User: A phenylalanine at the end of a short helix marks the site on my target, an FeS cluster biogenesis domain-containing protein from Paenibacillus.

Target sequence: MKIQVTPLAEKRLKERLGSQPGTFKLFYDTVDCGCDGINVLLILDKPDTGDLHVDAGDLPVVVGNQHEIFYEEQLKLDADANTSTFKLSSDSQLYGQNILVRDTRGLQEFESAPASACEVRTRS

Starting 93-residue minibinder: GPSGPPLAIIEISREDFEYMLKNAEDPNIRRIIDSILFLARHIFIVELEKKGSRVRFYFYPKSPSIYKKGRPILERLGKLIRKYFRVRVRIQQ

Predicted complex (target, then binder):
Amino acid sequence: MKIQVTPLAEKRLKERLGSQPGTFKLFYDTVDCGCDGINVLLILDKPDTGDLHVDAGDLPVVVGNQHEIFYEEQLKLDADANTSTFKLSSDSQLYGQNILVRDTRGLQEFESAPASACEVRTRS
Amino acid sequence: GPSGPPLAIIEISREDFEYMLKNAEDPNIRRIIDSILFLARHIFIVELEKKGSRVRFYFYPKSPSIYKKGRPILERLGKLIRKYFRVRVRIQQ
């Protein structure tokens, strides 16, 4: 997977990263049950277990192994000239128009219930 | 099953399914398993059918908004599985 990051987007993301070590994560957020998830950018202290590398030039970017099927192989990340948001798209699809960056470095992680084989129902 | 037809059916051999379960710690197999489990938790009602030498995964959208957006996701899941296993993928048009 490759993300073409525009010069303005790269500049703004580097500014958000600052001098503190961190990794961006493309994250498909499904908090609202029954609705489509939304794309956000997280800043992590380090990649989570199983995170996959994303070619984003000089920017450190990862995606969860469970989320890679949500994205095409070639993406573009653009910055909004007037806001602190970003646009993620491909030639065929808009993934998000007002993507927020959420810096989670230094925050205490809360364990969520892991997905399990019980999520898959047996057909009779 | 659920109150409508599945959006997709993904079929693999029982031998390959058992291999996946035995090798669930392999990063390549883990990608497949974690993708299916995430879909089953959040996006689709997923039903498993074991019949003879075949295993089928039935994918039913959890909400109406998933019908259009769900097809490309399931196509990419099929491509991911096909990197490692012979798989038959049927997606409703």
């Amino acid at each position: 997977m490759k993300i073409q990051v525009t010069p303005l987007a790269e500049k703004r993301l580097k500014e958000r990263l600052g001098s503190q070590p961190g990794t961006f994560k493309l994250f498909y957020d499904t908090v609202d049950c029954g609705c489509d998830g939304i794309n956000v950018l997280l800043i992590l202290d380090k990649p989570d277990t199983g995170d996959l590398h994303v070619d984003a030039g000089d920017l450190p970017v990862v995606v969860g192994n469970q989320h890679e099927i949500f994205y095409e192989e070639q993406l573009k990340l653009d910055a909004d000239a007037n806001t602190s948001t970003f646009k993620l798209s491909s030639d065929s699809q808009l993934y998000g128009q007002n993507i927020l960056v959420r810096d989670t470095r230094g925050l205490q992680e809360f364990e969520s219930a892991p997905a399990s084989a019980c999520e898959v129902r047996t057909r009779s | 099953g659920p109150s409508g037809p599945p959006l997709a059916i993904i079929e693999i051999s029982r031998e390959d399914f058992e291999y996946m379960l035995k090798n669930a710690e392999d990063p390549n197999i883990r990608r497949i398993i974690d993708s299916i489990l995430f879909l089953a938790r959040h996006i689709f009602i997923v039903e498993l059918e074991k019949k003879g030498s075949r295993v089928r995964f039935y994918f039913y959208p959890k909400s109406p908004s998933i019908y259009k957006k769900g097809r490309p996701i399931l196509e990419r899941l099929g491509k991911l599985i096909r990197k490692y296993f012979r798989v038959r993928v049927r997606i409703q048009q």

How do they meet?

Expert: All structures and binding outcomes here are computed, not measured. That phenylalanine, target Phe70, lies against the binder's second and third helices, while the binder's second strand pairs with the backbone of target Arg121 and Arg123. Each candidate is compared with the parent sequence, meaning the best design so far.

User: Verdict on Ile66Met?

Expert: Predicted to be beneficial, so it joins the parent sequence. In the binder's third helix, isoleucine only grazes target Asp36, whereas methionine rests against it, and binder Ser63 gains a hydrogen bond to the same aspartate. The longer, flexible side chain probably reaches this loop more easily.

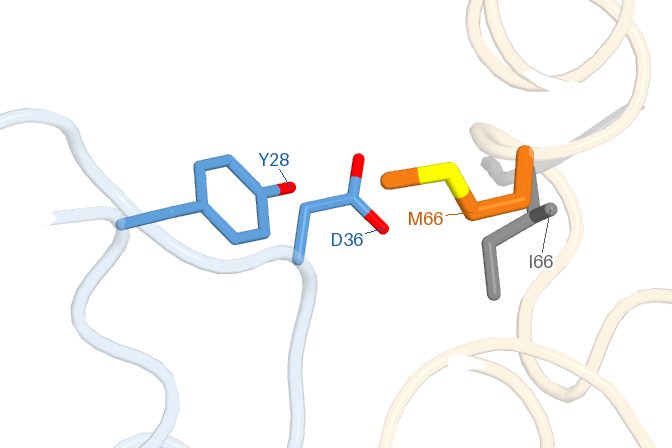
Ile66Met near target Tyr28 and Asp36, with the old side chain gray, the new one orange and target residues blue. Throughout, dashed lines are the polar contacts of just the one model drawn; the text goes by what most predictions agree on, which may be fewer bonds.

User: If I introduce Val46Trp, what happens to binding?

Expert: Predicted binding falls sharply. Valine, in the binder's second strand, touches target Val120 and shares a backbone hydrogen bond with Arg121. With tryptophan, no reliable complex emerges, perhaps because its bulk prevents the backbones from pairing.

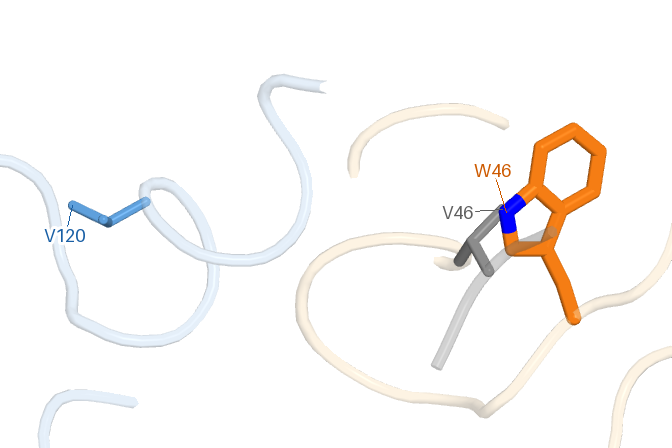
Val46Trp beside target Val120.

User: What's the binding outcome of Glu47Phe?

Expert: A predicted reduction. This second-strand glutamate lies along target Arg123 and forms a salt bridge with it, while the uncharged phenylalanine finds no lasting partner. Binder Leu37 also loses target Ala115 and Ser116, and binder Arg41 loses its hydrogen bond to the target's Ala113 backbone.

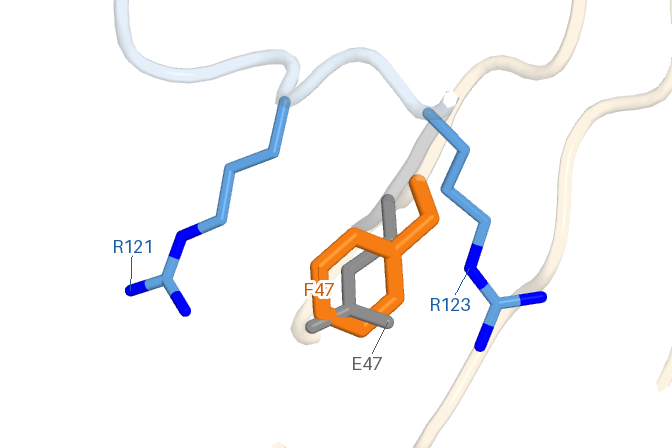
Glu47Phe with target Arg121 and Arg123.

User: Does the Arg31Trp candidate bind less well than the parent sequence?

Expert: Yes, far less well in the prediction. Arginine in the binder's second helix forms a salt bridge with target Glu68, and the tryptophan candidate cannot be placed with confidence. A large aromatic ring may fit this polar spot poorly.

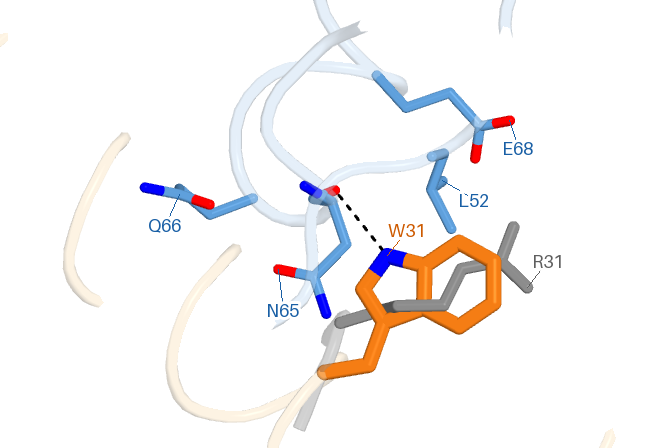
Arg31Trp among target Leu52, Asn65, Gln66 and Glu68.

User: Before I order Arg76Lys, does it hurt binding?

Expert: Yes, predicted binding suffers badly. From the binder's third helix, arginine hydrogen-bonds to the backbone of target Ile69 and Phe70 and leans on Ile69 and Tyr71. Lysine keeps that packing but trades the bonds for one to the Tyr71 backbone and a salt bridge with target Glu73. Charge alone seems insufficient; arginine's branched tip can engage several backbone carbonyls at once.

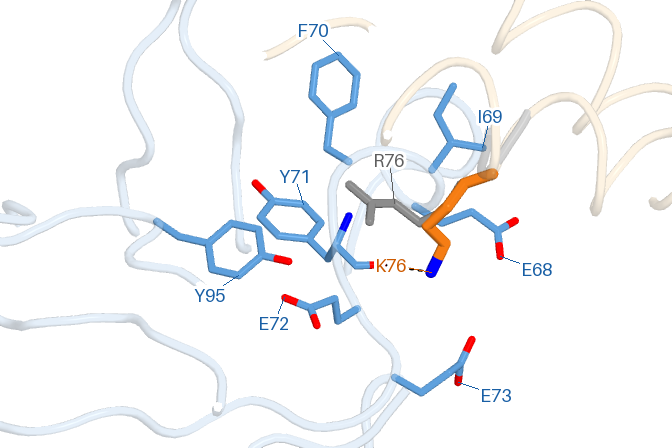
Arg76Lys with target Ile69, Phe70, Tyr71 and Glu73.

User: What is the expected outcome of Glu49Arg?

Expert: Probably unchanged binding, so the parent sequence keeps glutamate. That second-strand residue touches target Arg123, whereas arginine makes no stable contact. Binder Leu37 and Ala40 lose their packing on the target, while binder Asp34 gains some against target Asn65. Since even charge reversal is tolerated, this position appears to contribute little.

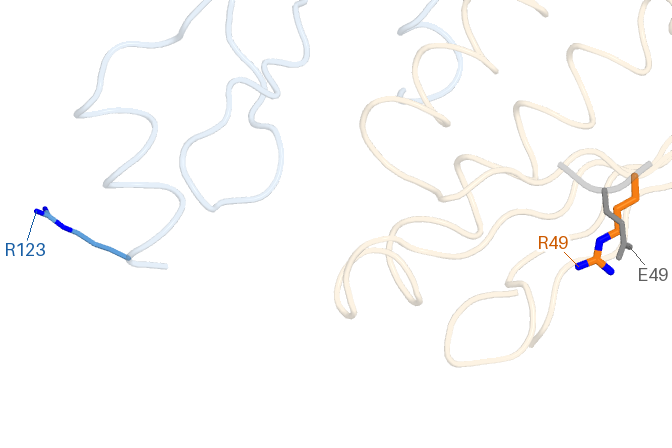
Glu49Arg beside target Arg123.

User: Verdict on Ser65Glu?

Expert: Strongly detrimental, by prediction. Serine in the binder's third helix hydrogen-bonds to target Asp36, and with glutamate there is no dependable binding arrangement. A longer, negative side chain probably crowds and repels the aspartate.

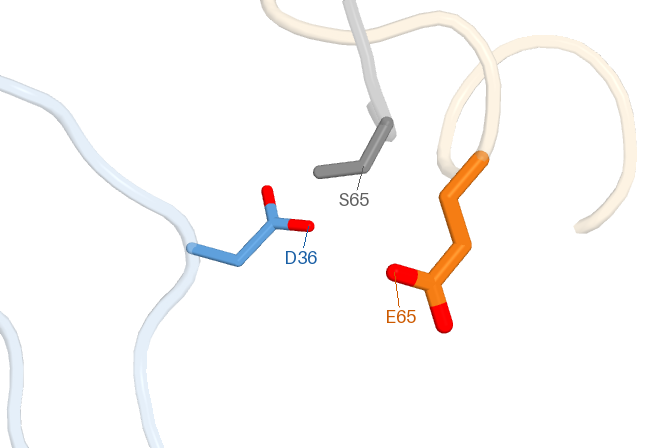
Ser65Glu beside target Asp36.

User: Suppose I introduce Phe38Ile. What happens?

Expert: Modelled binding drops steeply. This phenylalanine in the binder's second helix nestles among target Tyr28, Gln66, His67 and Phe70. Isoleucine reaches only Gln66, and binder Asp34 loses its hold on target Asn65 and Gln66. New contacts from binder Arg31 and Arg41 apparently cannot replace a broad ring among aromatic neighbours.

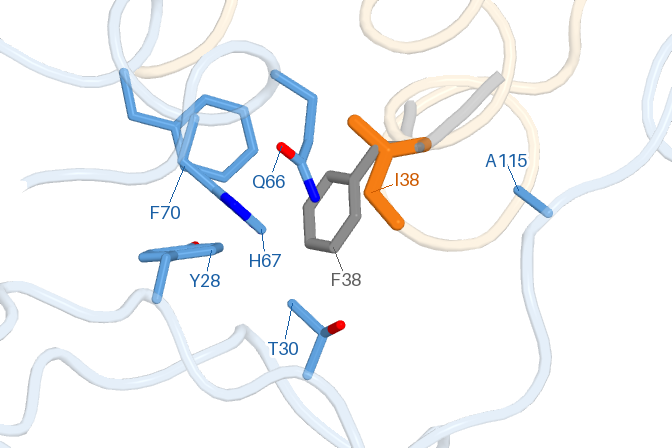
Phe38Ile among target Tyr28, Gln66, His67 and Phe70.

User: What's the binding outcome of Arg30Met?

Expert: A computed reduction. Arginine, in the binder's second helix, only brushes target Thr49 and Asn65. Methionine still brushes Asn65, and binder Asp34 gains packing there. These contacts don't explain the loss.

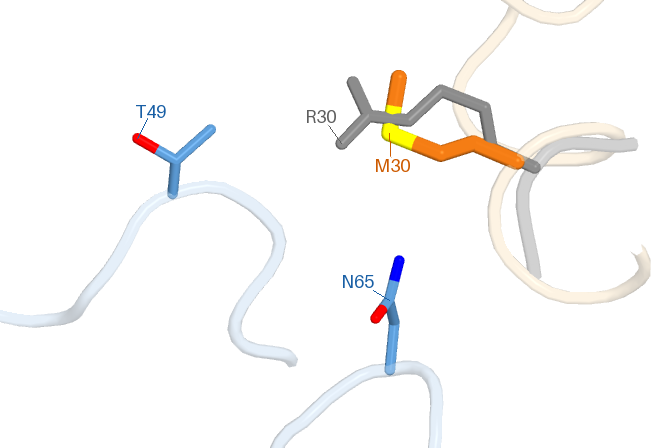
Arg30Met near target Thr49 and Asn65.

User: Does Asp34Tyr bind less well than the parent sequence?

Expert: Yes, it is predicted to. Aspartate in the binder's second helix hydrogen-bonds to target Asn65 and sits against Gln66. Tyrosine keeps only the Gln66 contact, so the missing hydrogen bond may be part of the cost.

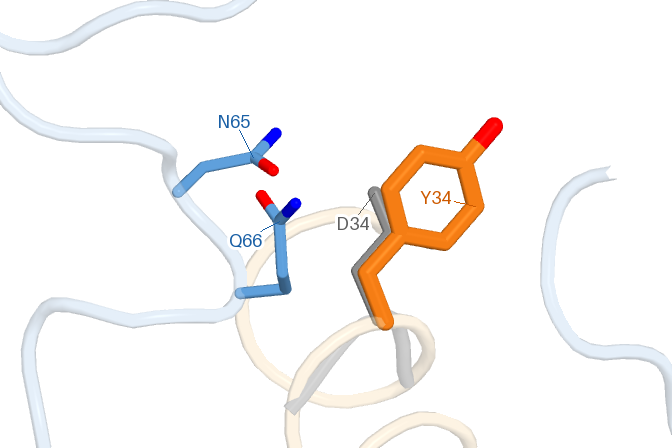
Asp34Tyr with target Asn65 and Gln66.

User: Before Asp34Glu goes on the order sheet, does it hurt?

Expert: Yes, modelled binding suffers. Glutamate preserves the charge and the bond to target Asn65 but loses Gln66, although binder Arg31 gains packing on Asn65. Each replacement keeps just one of aspartate's contacts, suggesting that its short, polar side chain suits making both.

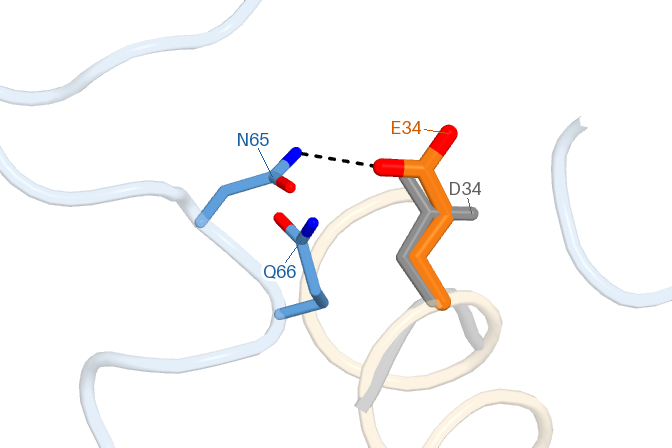
Asp34Glu with target Asn65 and Gln66.

User: What should I expect from Phe38Ser?

Expert: Probably diminished binding. Serine touches target Gln66 and hydrogen-bonds to His67, but the ring's packing is gone, and binder Asp34 again loses its contacts. Binder His42 now meets target Tyr28 and Phe70. That and serine's hydrogen bond may explain why the predicted loss is smaller than with isoleucine.

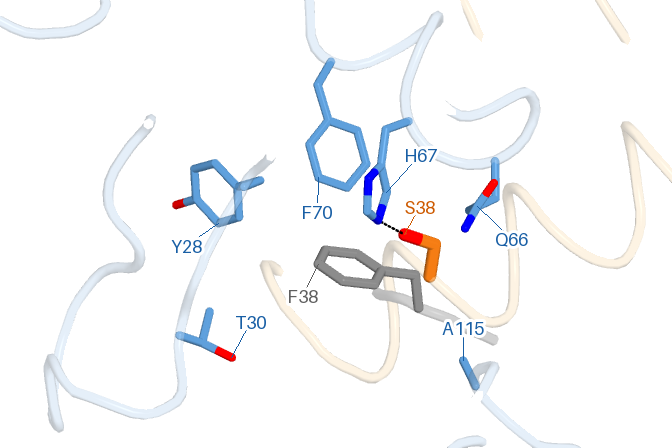
Phe38Ser among target Tyr28, Gln66, His67 and Phe70.

User: Verdict on Leu80Asp?

Expert: Predicted to be severely detrimental. Leucine in the binder's third helix only skims target Glu68 and Ile69, yet the aspartate candidate has no trustworthy docking position. Such light contact hardly accounts for that. The new charge might repel Glu68 or unsettle the binder's own fold.

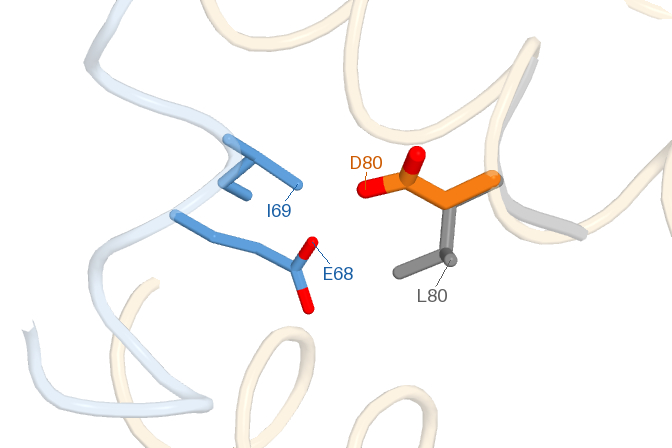
Leu80Asp laid onto the parent sequence's pose, near target Glu68 and Ile69.

User: What happens to binding if I introduce Arg30Gly?

Expert: It is expected to decrease. Of arginine's faint contacts with target Thr49 and Asn65, only the latter remains, while binder Arg31 picks up target Leu52. Glycine can weaken a helix, but methionine also fares worse, so arginine may contribute something the contacts miss.

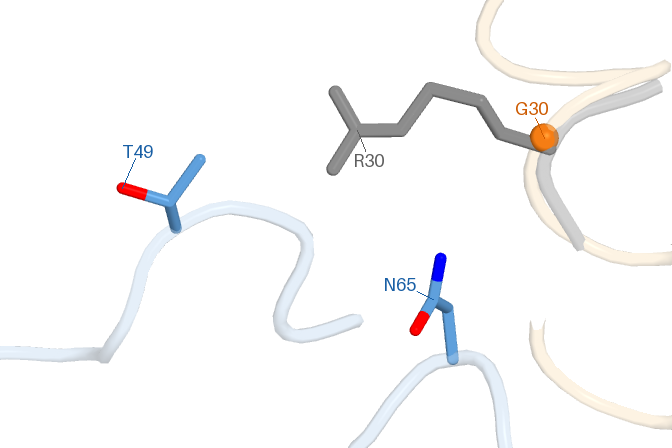
Arg30Gly near target Thr49 and Asn65.

User: What's the binding outcome of Arg76Val?

Expert: A large predicted reduction, with no convincing bound structure. Valine's short side chain cannot supply arginine's hydrogen bonds to the backbone of target Ile69 and Phe70. Together with the lysine result, this suggests those bonds matter.

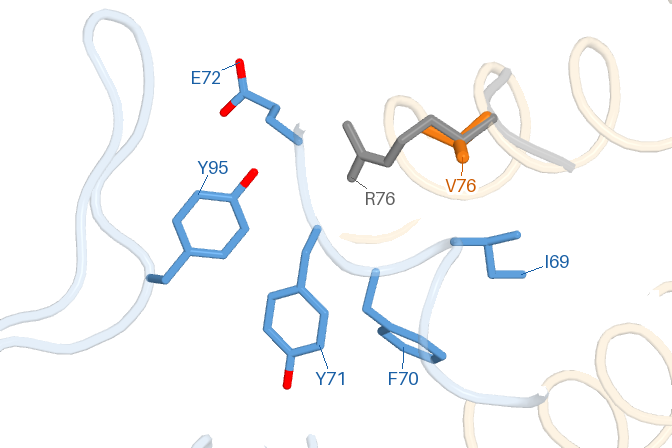
Arg76Val laid onto the parent sequence's pose, near target Ile69, Phe70 and Tyr71.

User: Does Ile43Leu bind less well than the parent sequence?

Expert: No, it is predicted to bind better, and the edit is carried forward. Isoleucine in the binder's second helix contacts target Tyr28 and Phe70. Leucine keeps both and reaches Asp36, while binder Glu49 gains a salt bridge with target Arg123. Moving the branch point outward may improve the fit against the rings.

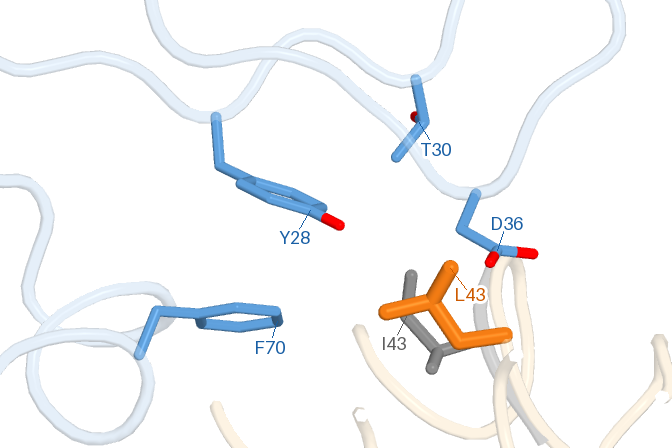
Ile43Leu among target Tyr28, Thr30, Asp36 and Phe70.

User: Before I order Arg31Gln, does it hurt binding?

Expert: No, it is predicted to help, and it joins the parent sequence. The salt bridge with target Glu68 becomes a hydrogen bond, and glutamine settles against target Asn65. Binder Arg76 adds a bond to the target's Tyr71 backbone, though binder Asp34 and Ser35 lose contact with target Gln66 and Ile69, respectively. Given the tryptophan result, this position seems to suit a slender polar residue without needing a charge.

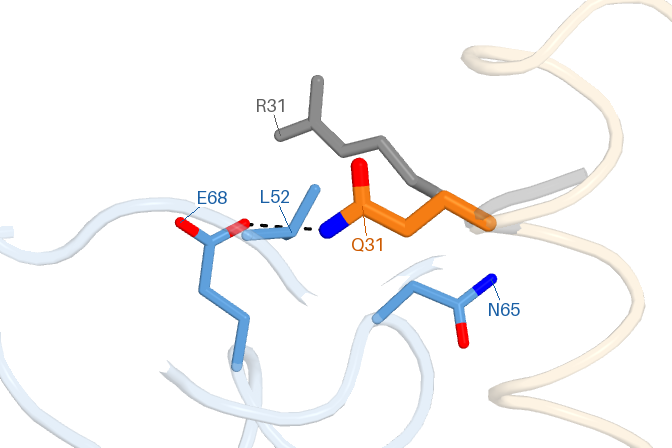
Arg31Gln with target Leu52, Asn65 and Glu68.

User: Which design comes out best overall?

Expert: The one carrying Ile66Met, Ile43Leu and Arg31Gln. It is predicted to bind far better than the start, and its interface is modelled with confidence.

Final sequence: GPSGPPLAIIEISREDFEYMLKNAEDPNIRQIIDSILFLARHLFIVELEKKGSRVRFYFYPKSPSMYKKGRPILERLGKLIRKYFRVRVRIQQ

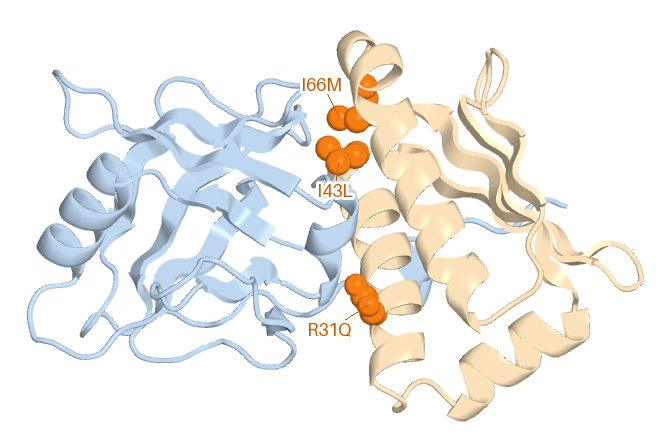
The whole final complex, with the target pale blue, the binder pale orange and side chains that differ from the start as orange spheres.

User: So what does this target want from a binder?

Expert: Around target Phe70, the predictions favor an aromatic ring at binder position 38, leucine at 43, and arginine at 76 to bond with the target backbone. Near target Asn65 and Glu68, they favor glutamine at binder position 31 and aspartate at 34. Target Asp36 is best served by a small hydrogen-bond donor at binder position 65 and methionine at 66. Along the binder's pairing strand, they favor compact Val46 and acidic Glu47 facing target Arg123, while position 49 is more forgiving.

They argue against tryptophan at binder positions 31 and 46, negative charge at 65 and 80, and replacing Arg30 despite its slight contact. Conservative edits deserve care too: leucine for isoleucine improves predicted binding, but lysine at 76 and glutamate at 34 both weaken it.